# Fitting a minibinder to a putative DNA-binding protein from Brevibacillus

This site mixes oily leucines and phenylalanines with charged side chains, so a binder faces a problem of both shape and polarity. The target is a putative DNA-binding protein from Brevibacillus, possibly just one domain of it, and the binder is a helical protein of 76 residues. Every structure and binding effect described here is computed rather than measured.

Target: MILLETVGQRIRKLRKANNWTQEQFANRVNVSPQKVSNWERDYTSPSVEDIARIAQICNTESDYILTGRTSPLTSSAKSDKHLSEFENLFFFELDKLSEEDKKKALEHVRYLRYIAEQQK

Starting binder: SPEEEAERAFLRGLLEMYAAFFRFYRRFRRAGGSRRRKRRALRRFRREARRIATSPELREFADKVIDFAQSLVDSN

Here is the predicted structure of the unmutated complex.
Amino acid sequence: MILLETVGQRIRKLRKANNWTQEQFANRVNVSPQKVSNWERDYTSPSVEDIARIAQICNTESDYILTGRTSPLTSSAKSDKHLSEFENLFFFELDKLSEEDKKKALEHVRYLRYIAEQQK
Amino acid sequence: SPEEEAERAFLRGLLEMYAAFFRFYRRFRRAGGSRRRKRRALRRFRREARRIATSPELREFADKVIDFAQSLVDSN
């Protein structure tokens, strides 16, 4: 199981999860819309200060934006304590599976979370 | 083998339970302050979870998740 998301793709994902246009997002972060567009296309990298502001505004962690590293599941669960608690119950049950089946389960769960995020 | 078939069934049940909880949680969040809508969402989830839980192991997990969902409705 390999995470291939870029910083720009995670920023776009966070923006879309909040139902913001690039212009609305840029205004909240206090940058130009062109700067947001360049980040999301991986044309430029956000500064450390930009990443901290994005994390604050999107209610997530700078480490997630920088590396994608979180629990085995991605950011929306991390920012929601009820969902995180459910996922802890779920992860406990996954540990009963073989490593191969655990990997398959995590891949499927990532897909389910992606679909859920698209539906708002 | 019987063990492999049981593991595949358990894996399917876990994934179906995960998806069912997400549907419940979306409804729960969208209910705002309406306890009636939250209770309806919980009833739907309970039915789905019981249908998914075809083995003793899945029933044990389903009971834990149902209890968690109930506590969310009771405290919100």

The binder meets the target through helices 1 and 3. Each variant changes the binder and is compared with the running best, initially the starting design.

## Helix 1 and helix 3 around target L83

Problem: Change Y to L at position 25. The tyrosine hydrogen-bonds to target D80 and lies against D80, H82 and L83. Is this variant predicted to be the better binder?

Solution: No, it is predicted to be worse and is set aside. It has no reliable pose. Leucine cannot make the hydrogen bond, which may matter in these surroundings.

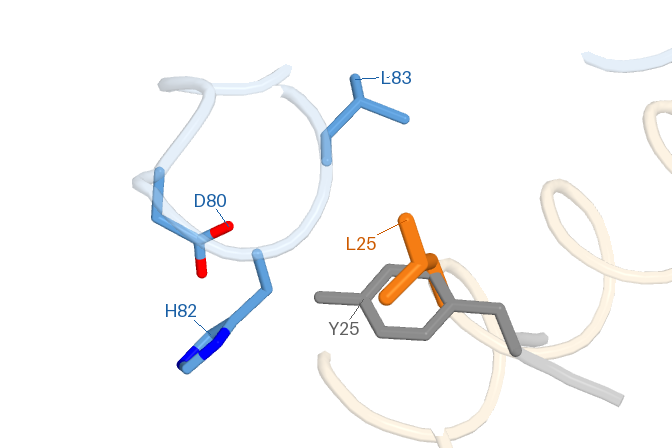
Y to L at position 25, with the old side chain gray, the new one orange, and target D80, H82 and L83 blue. The close-ups each come from a single predicted structure, whose polar contacts are dashed; the description keeps to bonds found in a majority of the models.

Problem: Change L to R at position 15 and F to R at position 22. Binder L15 touches target A105 and H108, while F22 touches target L83, R113 and A116. Does predicted binding go down?

Solution: Yes, and the starting design stays. The complex is uncertain. Both changes put charge on largely nonpolar patches, one near target R113, but either could be responsible.

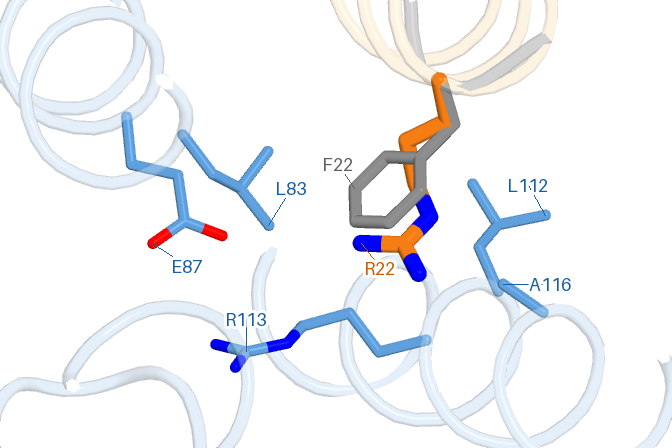
F to R at position 22, overlaid on the earlier pose near target L83, R113 and A116.

Problem: Change A to D at position 19 and F to L at position 22. Binder A19 grazes target L112, and F22 rests on target L83, R113 and A116. Evaluate the effect on predicted affinity.

Solution: Predicted affinity rises greatly, and both changes enter the running best. D19 now lies against target L112, L22 meets L112 and R113, and binder R30 gains a hydrogen bond to the backbone of target Q119. A smaller oily residue may let the helix settle better, though neither change is tested alone.

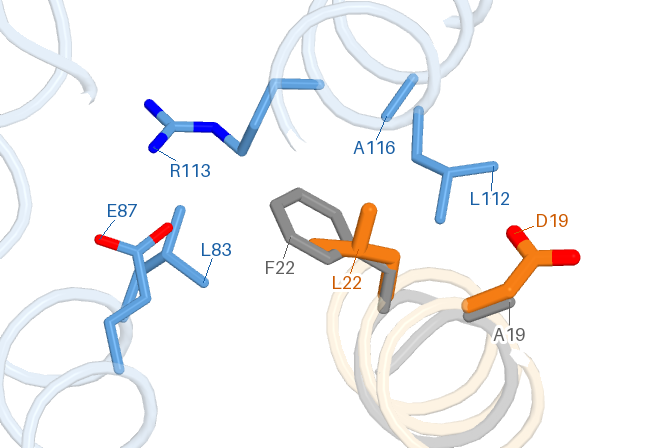
F to L at position 22 and A to D at position 19, beside target L83, L112 and R113.

Problem: In this new background, change Y to L at position 25. The tyrosine touches target D80 and H82 and hydrogen-bonds to D80. Is the variant predicted to bind better?

Solution: Yes, it is predicted to be better and becomes the running best. L25 touches target H82 and L83. Binder L22 also reaches L83 and F61 reaches target F86, while R30 loses a backbone hydrogen bond to target K120 and F68 leaves target L89. The same change hurt earlier, so its value seems to depend on positions 19 and 22, perhaps through how the helix sits over L83.

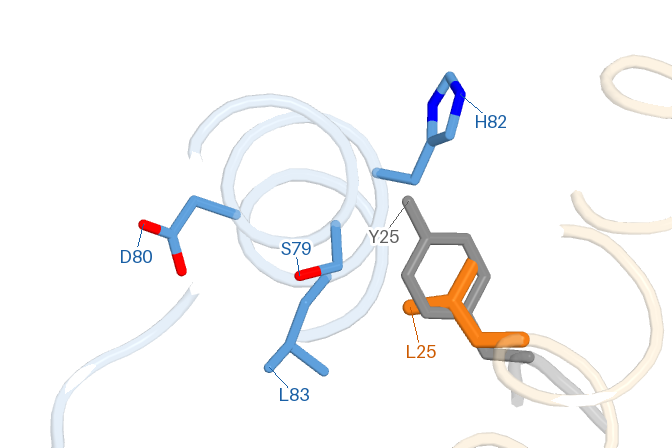
Y to L at position 25, beside target D80, H82 and L83.

Problem: Change F to L at position 68, where helix 3 leans on target E85 and F86. Does predicted binding weaken?

Solution: No, it stays about level, and F68 is retained. Leucine keeps both contacts and adds target H82, with small shifts in packing along helix 1. A nonaromatic, oily side chain appears sufficient here.

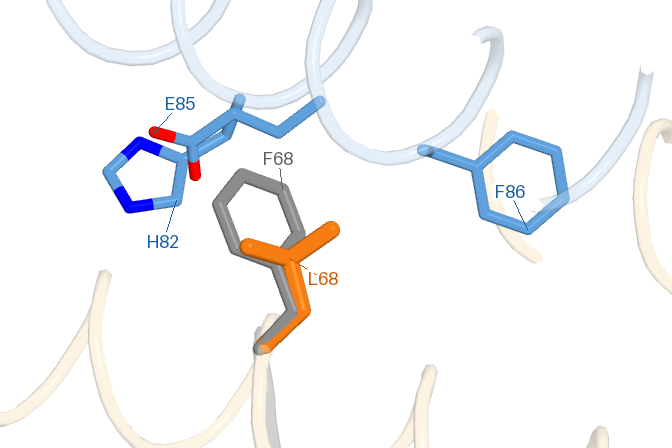
F to L at position 68, with the old binder overlaid on the new pose near target H82, E85 and F86.

## The middle of helix 1 and its surroundings

Problem: Change Y to V at position 18 and D to P at position 19. Binder Y18 sits among target F86, E87, F90, V109, L112 and R113, hydrogen-bonding to E87, and D19 touches L112. Assess the effect on predicted affinity.

Solution: Predicted affinity falls sharply, and neither change is kept. No trustworthy pose emerges. Valine lacks the ring and hydroxyl, and proline disrupts helical hydrogen bonding, so both are suspects.

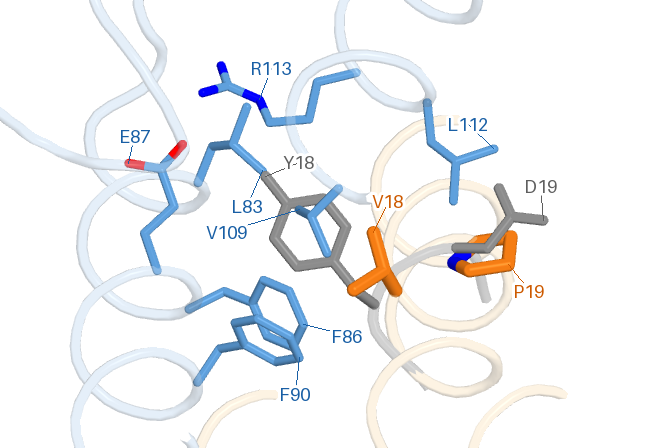
Y to V at position 18 and D to P at position 19, near target F86, E87, F90 and L112.

Problem: Change R to Q at position 29. The arginine touches and hydrogen-bonds to target S79, close to the like charge of target K120. Is this predicted to be the better binder?

Solution: No, it is predicted to be comparable, so R29 stays. Glutamine makes no lasting target contact. Losing a hydrogen bond may offset relieving a repulsion, or both may matter little.

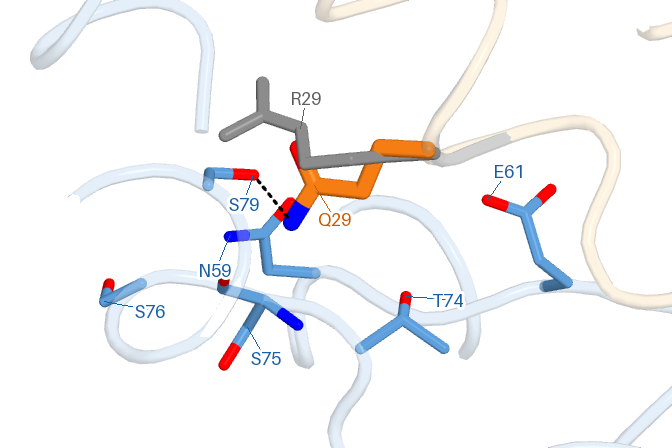
R to Q at position 29, with the old binder overlaid on the new pose near target S75, S76 and S79.

Problem: Change M to D at position 17, which only brushes target F86. Does predicted binding drop?

Solution: Yes, steeply, and the variant is discarded. Its placement is uncertain, and so slight an original contact does not explain the loss. Aspartate may destabilize the binder's helix or be poorly hydrated here.

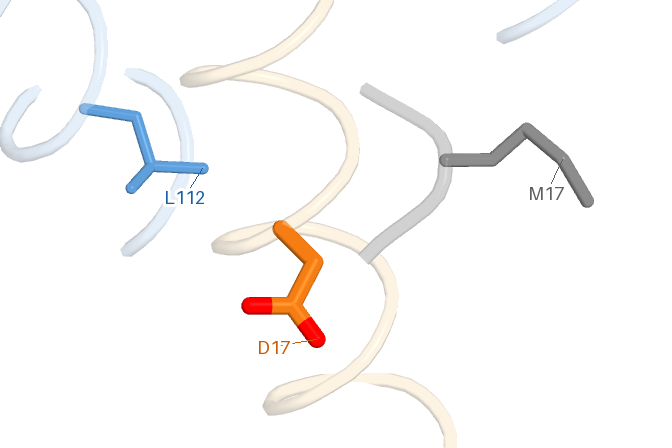
M to D at position 17, overlaid on the earlier pose with target L112.

Problem: Change Y to W at position 18, replacing the ring that lies among target F86, F90, V109 and L112 and bonds to E87. Evaluate the effect on predicted affinity.

Solution: Predicted affinity decreases greatly, so Y18 stays. The variant finds no dependable pose. Tryptophan is aromatic too, but is probably too bulky and cannot put a hydrogen-bond donor where the hydroxyl was.

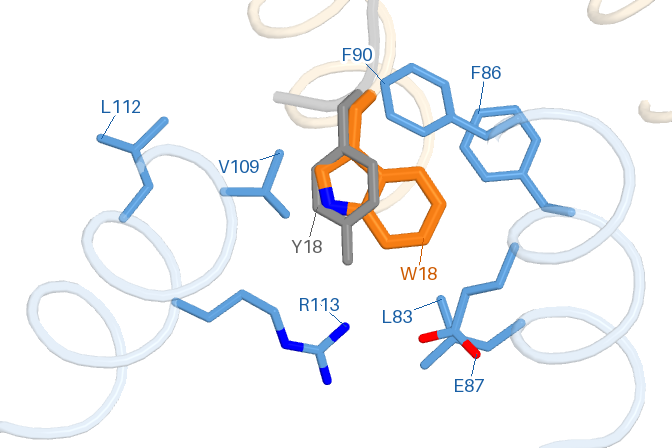
Y to W at position 18, among target F86, E87, F90, V109 and L112.

Problem: Change Y to M at position 18, in that same pocket beside target E87. Is this variant predicted to bind better?

Solution: No, it is predicted to be far worse and is dropped. The pose is again uncertain. Methionine is flexible and oily but has no ring or hydroxyl, suggesting that hydrophobicity alone is insufficient.

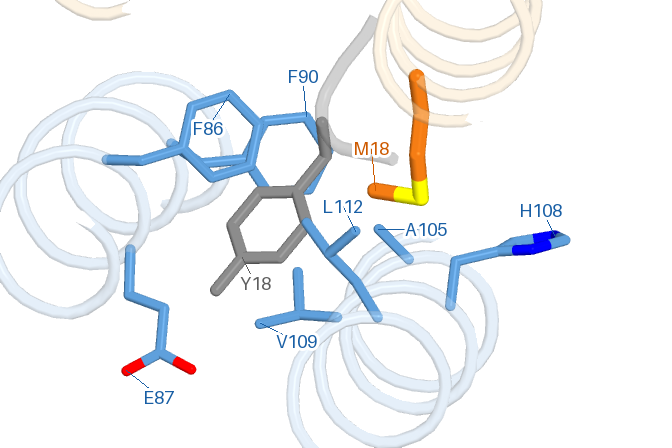
Y to M at position 18, among target F86, E87, F90 and V109.

Problem: Change M to K at position 17 and F to M at position 28. These residues make only glancing contact with target F86 and H82, respectively. Does predicted binding go down?

Solution: Yes, by a wide margin, and the running best stands. There is no convincing complex. Charge at position 17 would fit the aspartate result, but the change at position 28 may contribute.

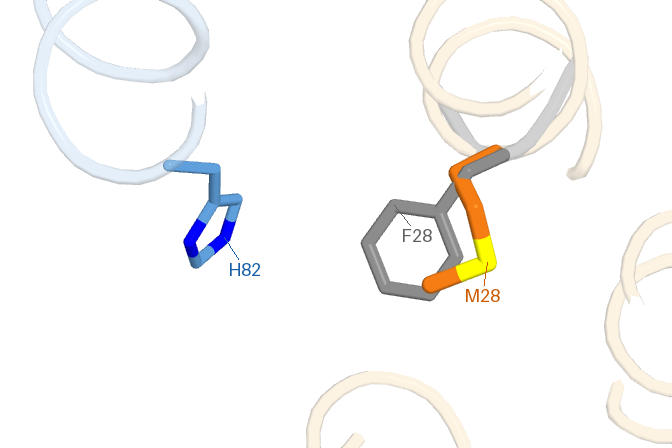
F to M at position 28, overlaid on the earlier pose beside target H82.

Problem: Change F to I at both positions 21 and 61. Binder F21 covers target L83 and F86, and F61 covers target F86, L89, F90 and E93. Assess the effect on predicted affinity.

Solution: Predicted affinity drops heavily, and both phenylalanines stay. The variant cannot be placed reliably. Shorter, branched side chains probably leave gaps around target F86, though the two effects cannot be separated.

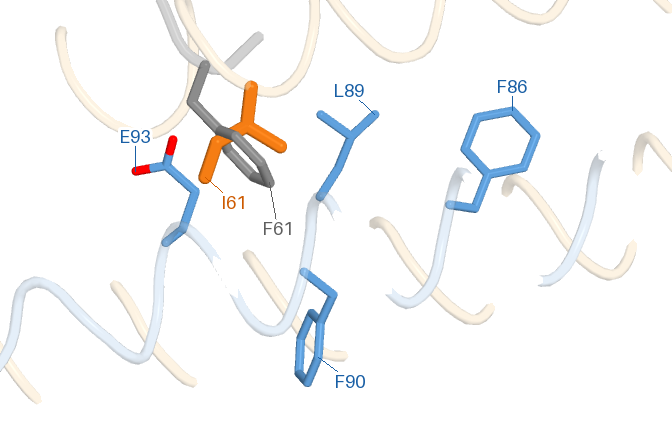
F to I at position 61, beside target F86, L89, F90 and E93.

## The end of the site near target L97

Problem: Change L to I at position 11 and D to P at position 19. Binder L11 touches target L97, D101 and A105, and D19 touches target L112. Is the variant predicted to be the better binder?

Solution: No, it is predicted to be much worse and is not kept. I11 loses A105, while P19 still touches L112. Binder E7 loses its hydrogen bonds to target S98 and its contact with D101. Binder R29 gains a salt bridge to target D80 and F68 regains target L89, apparently without compensating. Branching at position 11, proline within the helix, or both may be at fault.

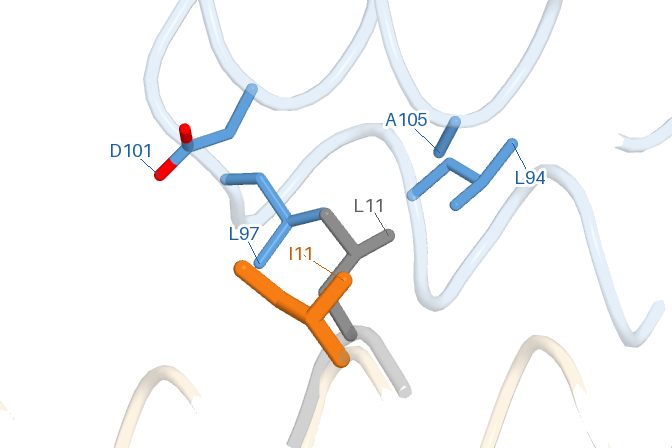
L to I at position 11, near target L97, D101 and A105.

Problem: Change L to A at position 11, shortening the side chain that meets target L97, D101 and A105. Does predicted binding weaken?

Solution: No, it strengthens, and this variant becomes the running best. A11 touches only L97, but binder L14 gains target L94 and L22 gains target A116. Alanine favors helices, and its small size may let the rest of helix 1 fit more closely.

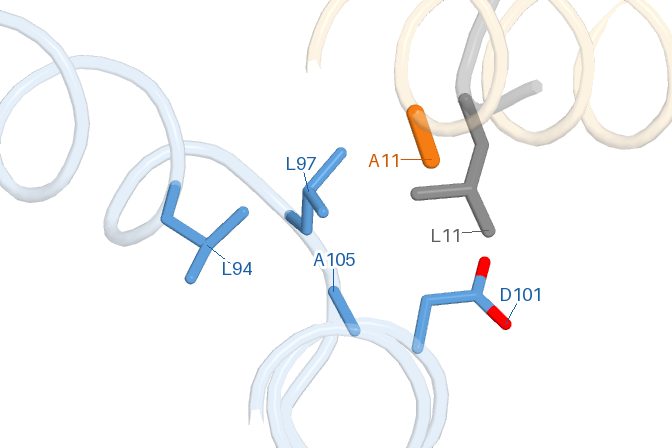
L to A at position 11, near target L94, L97, D101 and A105.

Problem: Change A to I at position 11, where alanine touches target L97. Evaluate the effect on predicted affinity.

Solution: Predicted affinity decreases, so A11 stays. Isoleucine adds contact with target D101, but binder E7 loses target L97 and its hydrogen bonds to S98. Those bonds also vanish in the earlier isoleucine variant, suggesting that this branched side chain displaces the start of the helix.

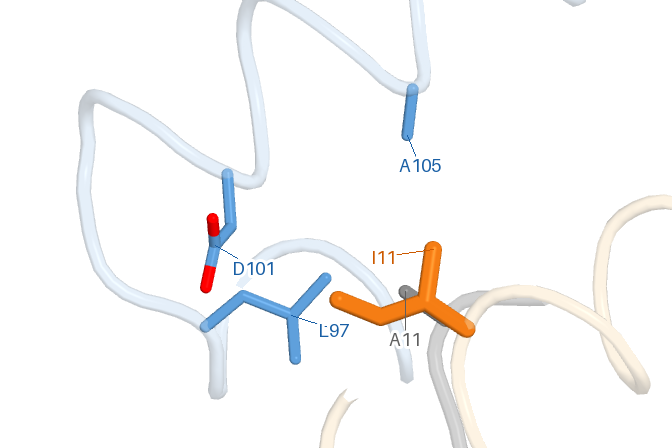
A to I at position 11, beside target L97, D101 and A105.

## The face toward target F86 and F90

Problem: Change M to L at position 17, which grazes target F86. Is this variant predicted to bind better?

Solution: No, it is predicted to be comparable, and M17 remains. Leucine makes the same faint contact. Given the other variants here, the position seems to suit an uncharged, helix-friendly side chain.

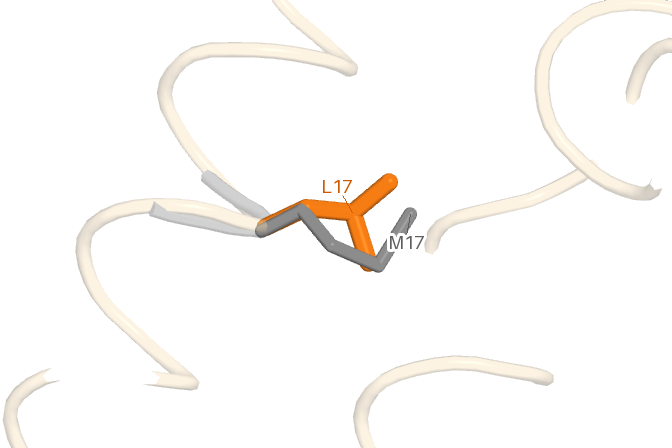
M to L at position 17, with no target residue close enough to be drawn.

Problem: Change Y to A at position 18, removing the ring beside target F86 and F90 and the hydrogen bond to E87. Does predicted binding go down?

Solution: Yes, severely, and Y18 is retained. No credible pose remains. Alanine probably leaves the pocket empty. With tryptophan and methionine also faring poorly, tyrosine's particular shape and hydroxyl look well matched to it.

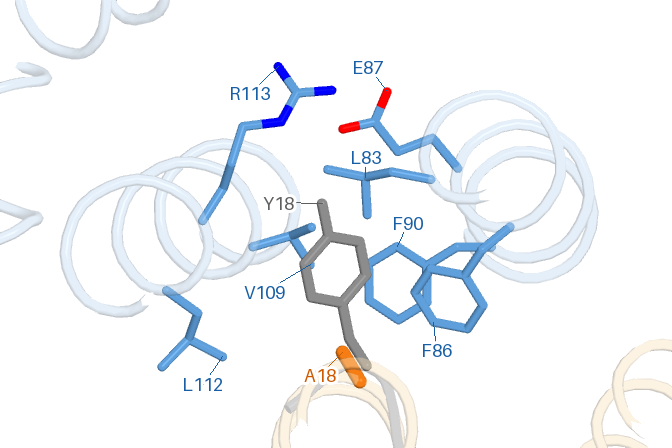
Y to A at position 18, among target F86, E87, F90, V109 and L112.

Problem: Change L to Y at position 14 and M to Y at position 17. Binder L14 nestles against target F90, E93 and L94, while M17 skims target F86. Assess the effect on predicted affinity.

Solution: Predicted affinity falls greatly, and neither change is adopted. The binding geometry is uncertain. The added rings may crowd the interface, but this pair cannot show which matters.

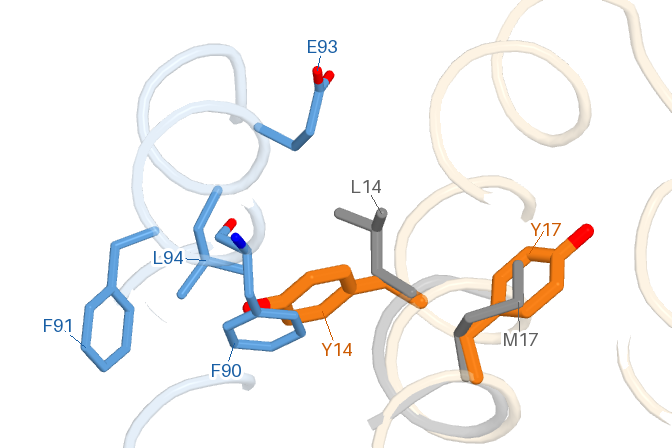
L to Y at position 14 and M to Y at position 17, overlaid on the earlier pose near target F90, E93 and L94.

Problem: Change only L to F at position 14, against target F90, E93 and L94. Is this predicted to be the better binder?

Solution: No, it is predicted to be far worse, so L14 stays. It too lacks a reliable pose. A ring here does harm even without a hydroxyl or a second change, which points to limited room.

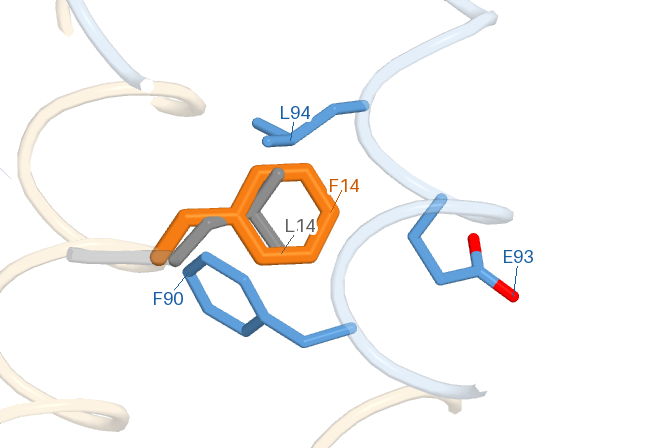
L to F at position 14, beside target F90, E93 and L94.

## What this target wants

The overall best design carries L to A at position 11, A to D at position 19, F to L at position 22 and Y to L at position 25. It is predicted to bind far better than the starting design, with a confidently modelled interface.

Final binder: SPEEEAERAFARGLLEMYDAFLRFLRRFRRAGGSRRRKRRALRRFRREARRIATSPELREFADKVIDFAQSLVDSN

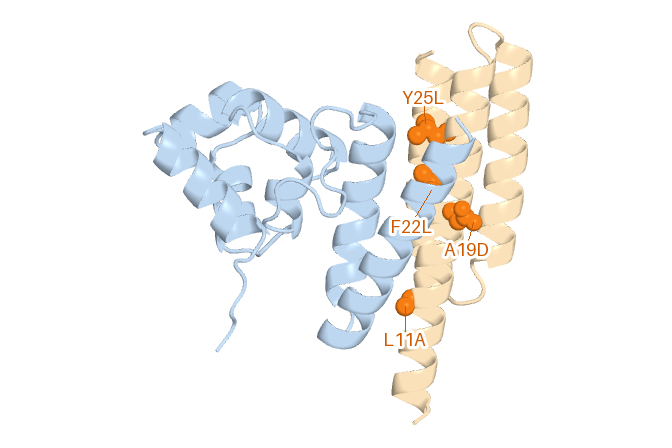
The whole final complex, with the target pale blue, the binder pale orange and the side chains that differ from the start as orange spheres.

The predictions favor an oily, closely fitted face built around binder Y18, whose ring lies among target F86, F90, V109 and L112 and whose hydroxyl reaches E87. They favor leucine at position 14 against target F90 and L94, and a small alanine at position 11, which leaves binder E7 bonded to target S98. Binder F21 and F61 cover target F86 and are best kept aromatic, although they are tested only together.

Toward target L83 and L112, the predictions favor D19 and L22 as a pair, with L25 helping once that pair is present. Positions 17 and 68 accept leucine, and position 29 accepts glutamine, without predicted gain.

The changes to avoid are replacements of Y18, rings at position 14, isoleucine at position 11 and charge at position 17, most clearly aspartate. Proline at position 19 and arginine at positions 15 and 22 also look unfavorable, though the evidence comes only from paired changes.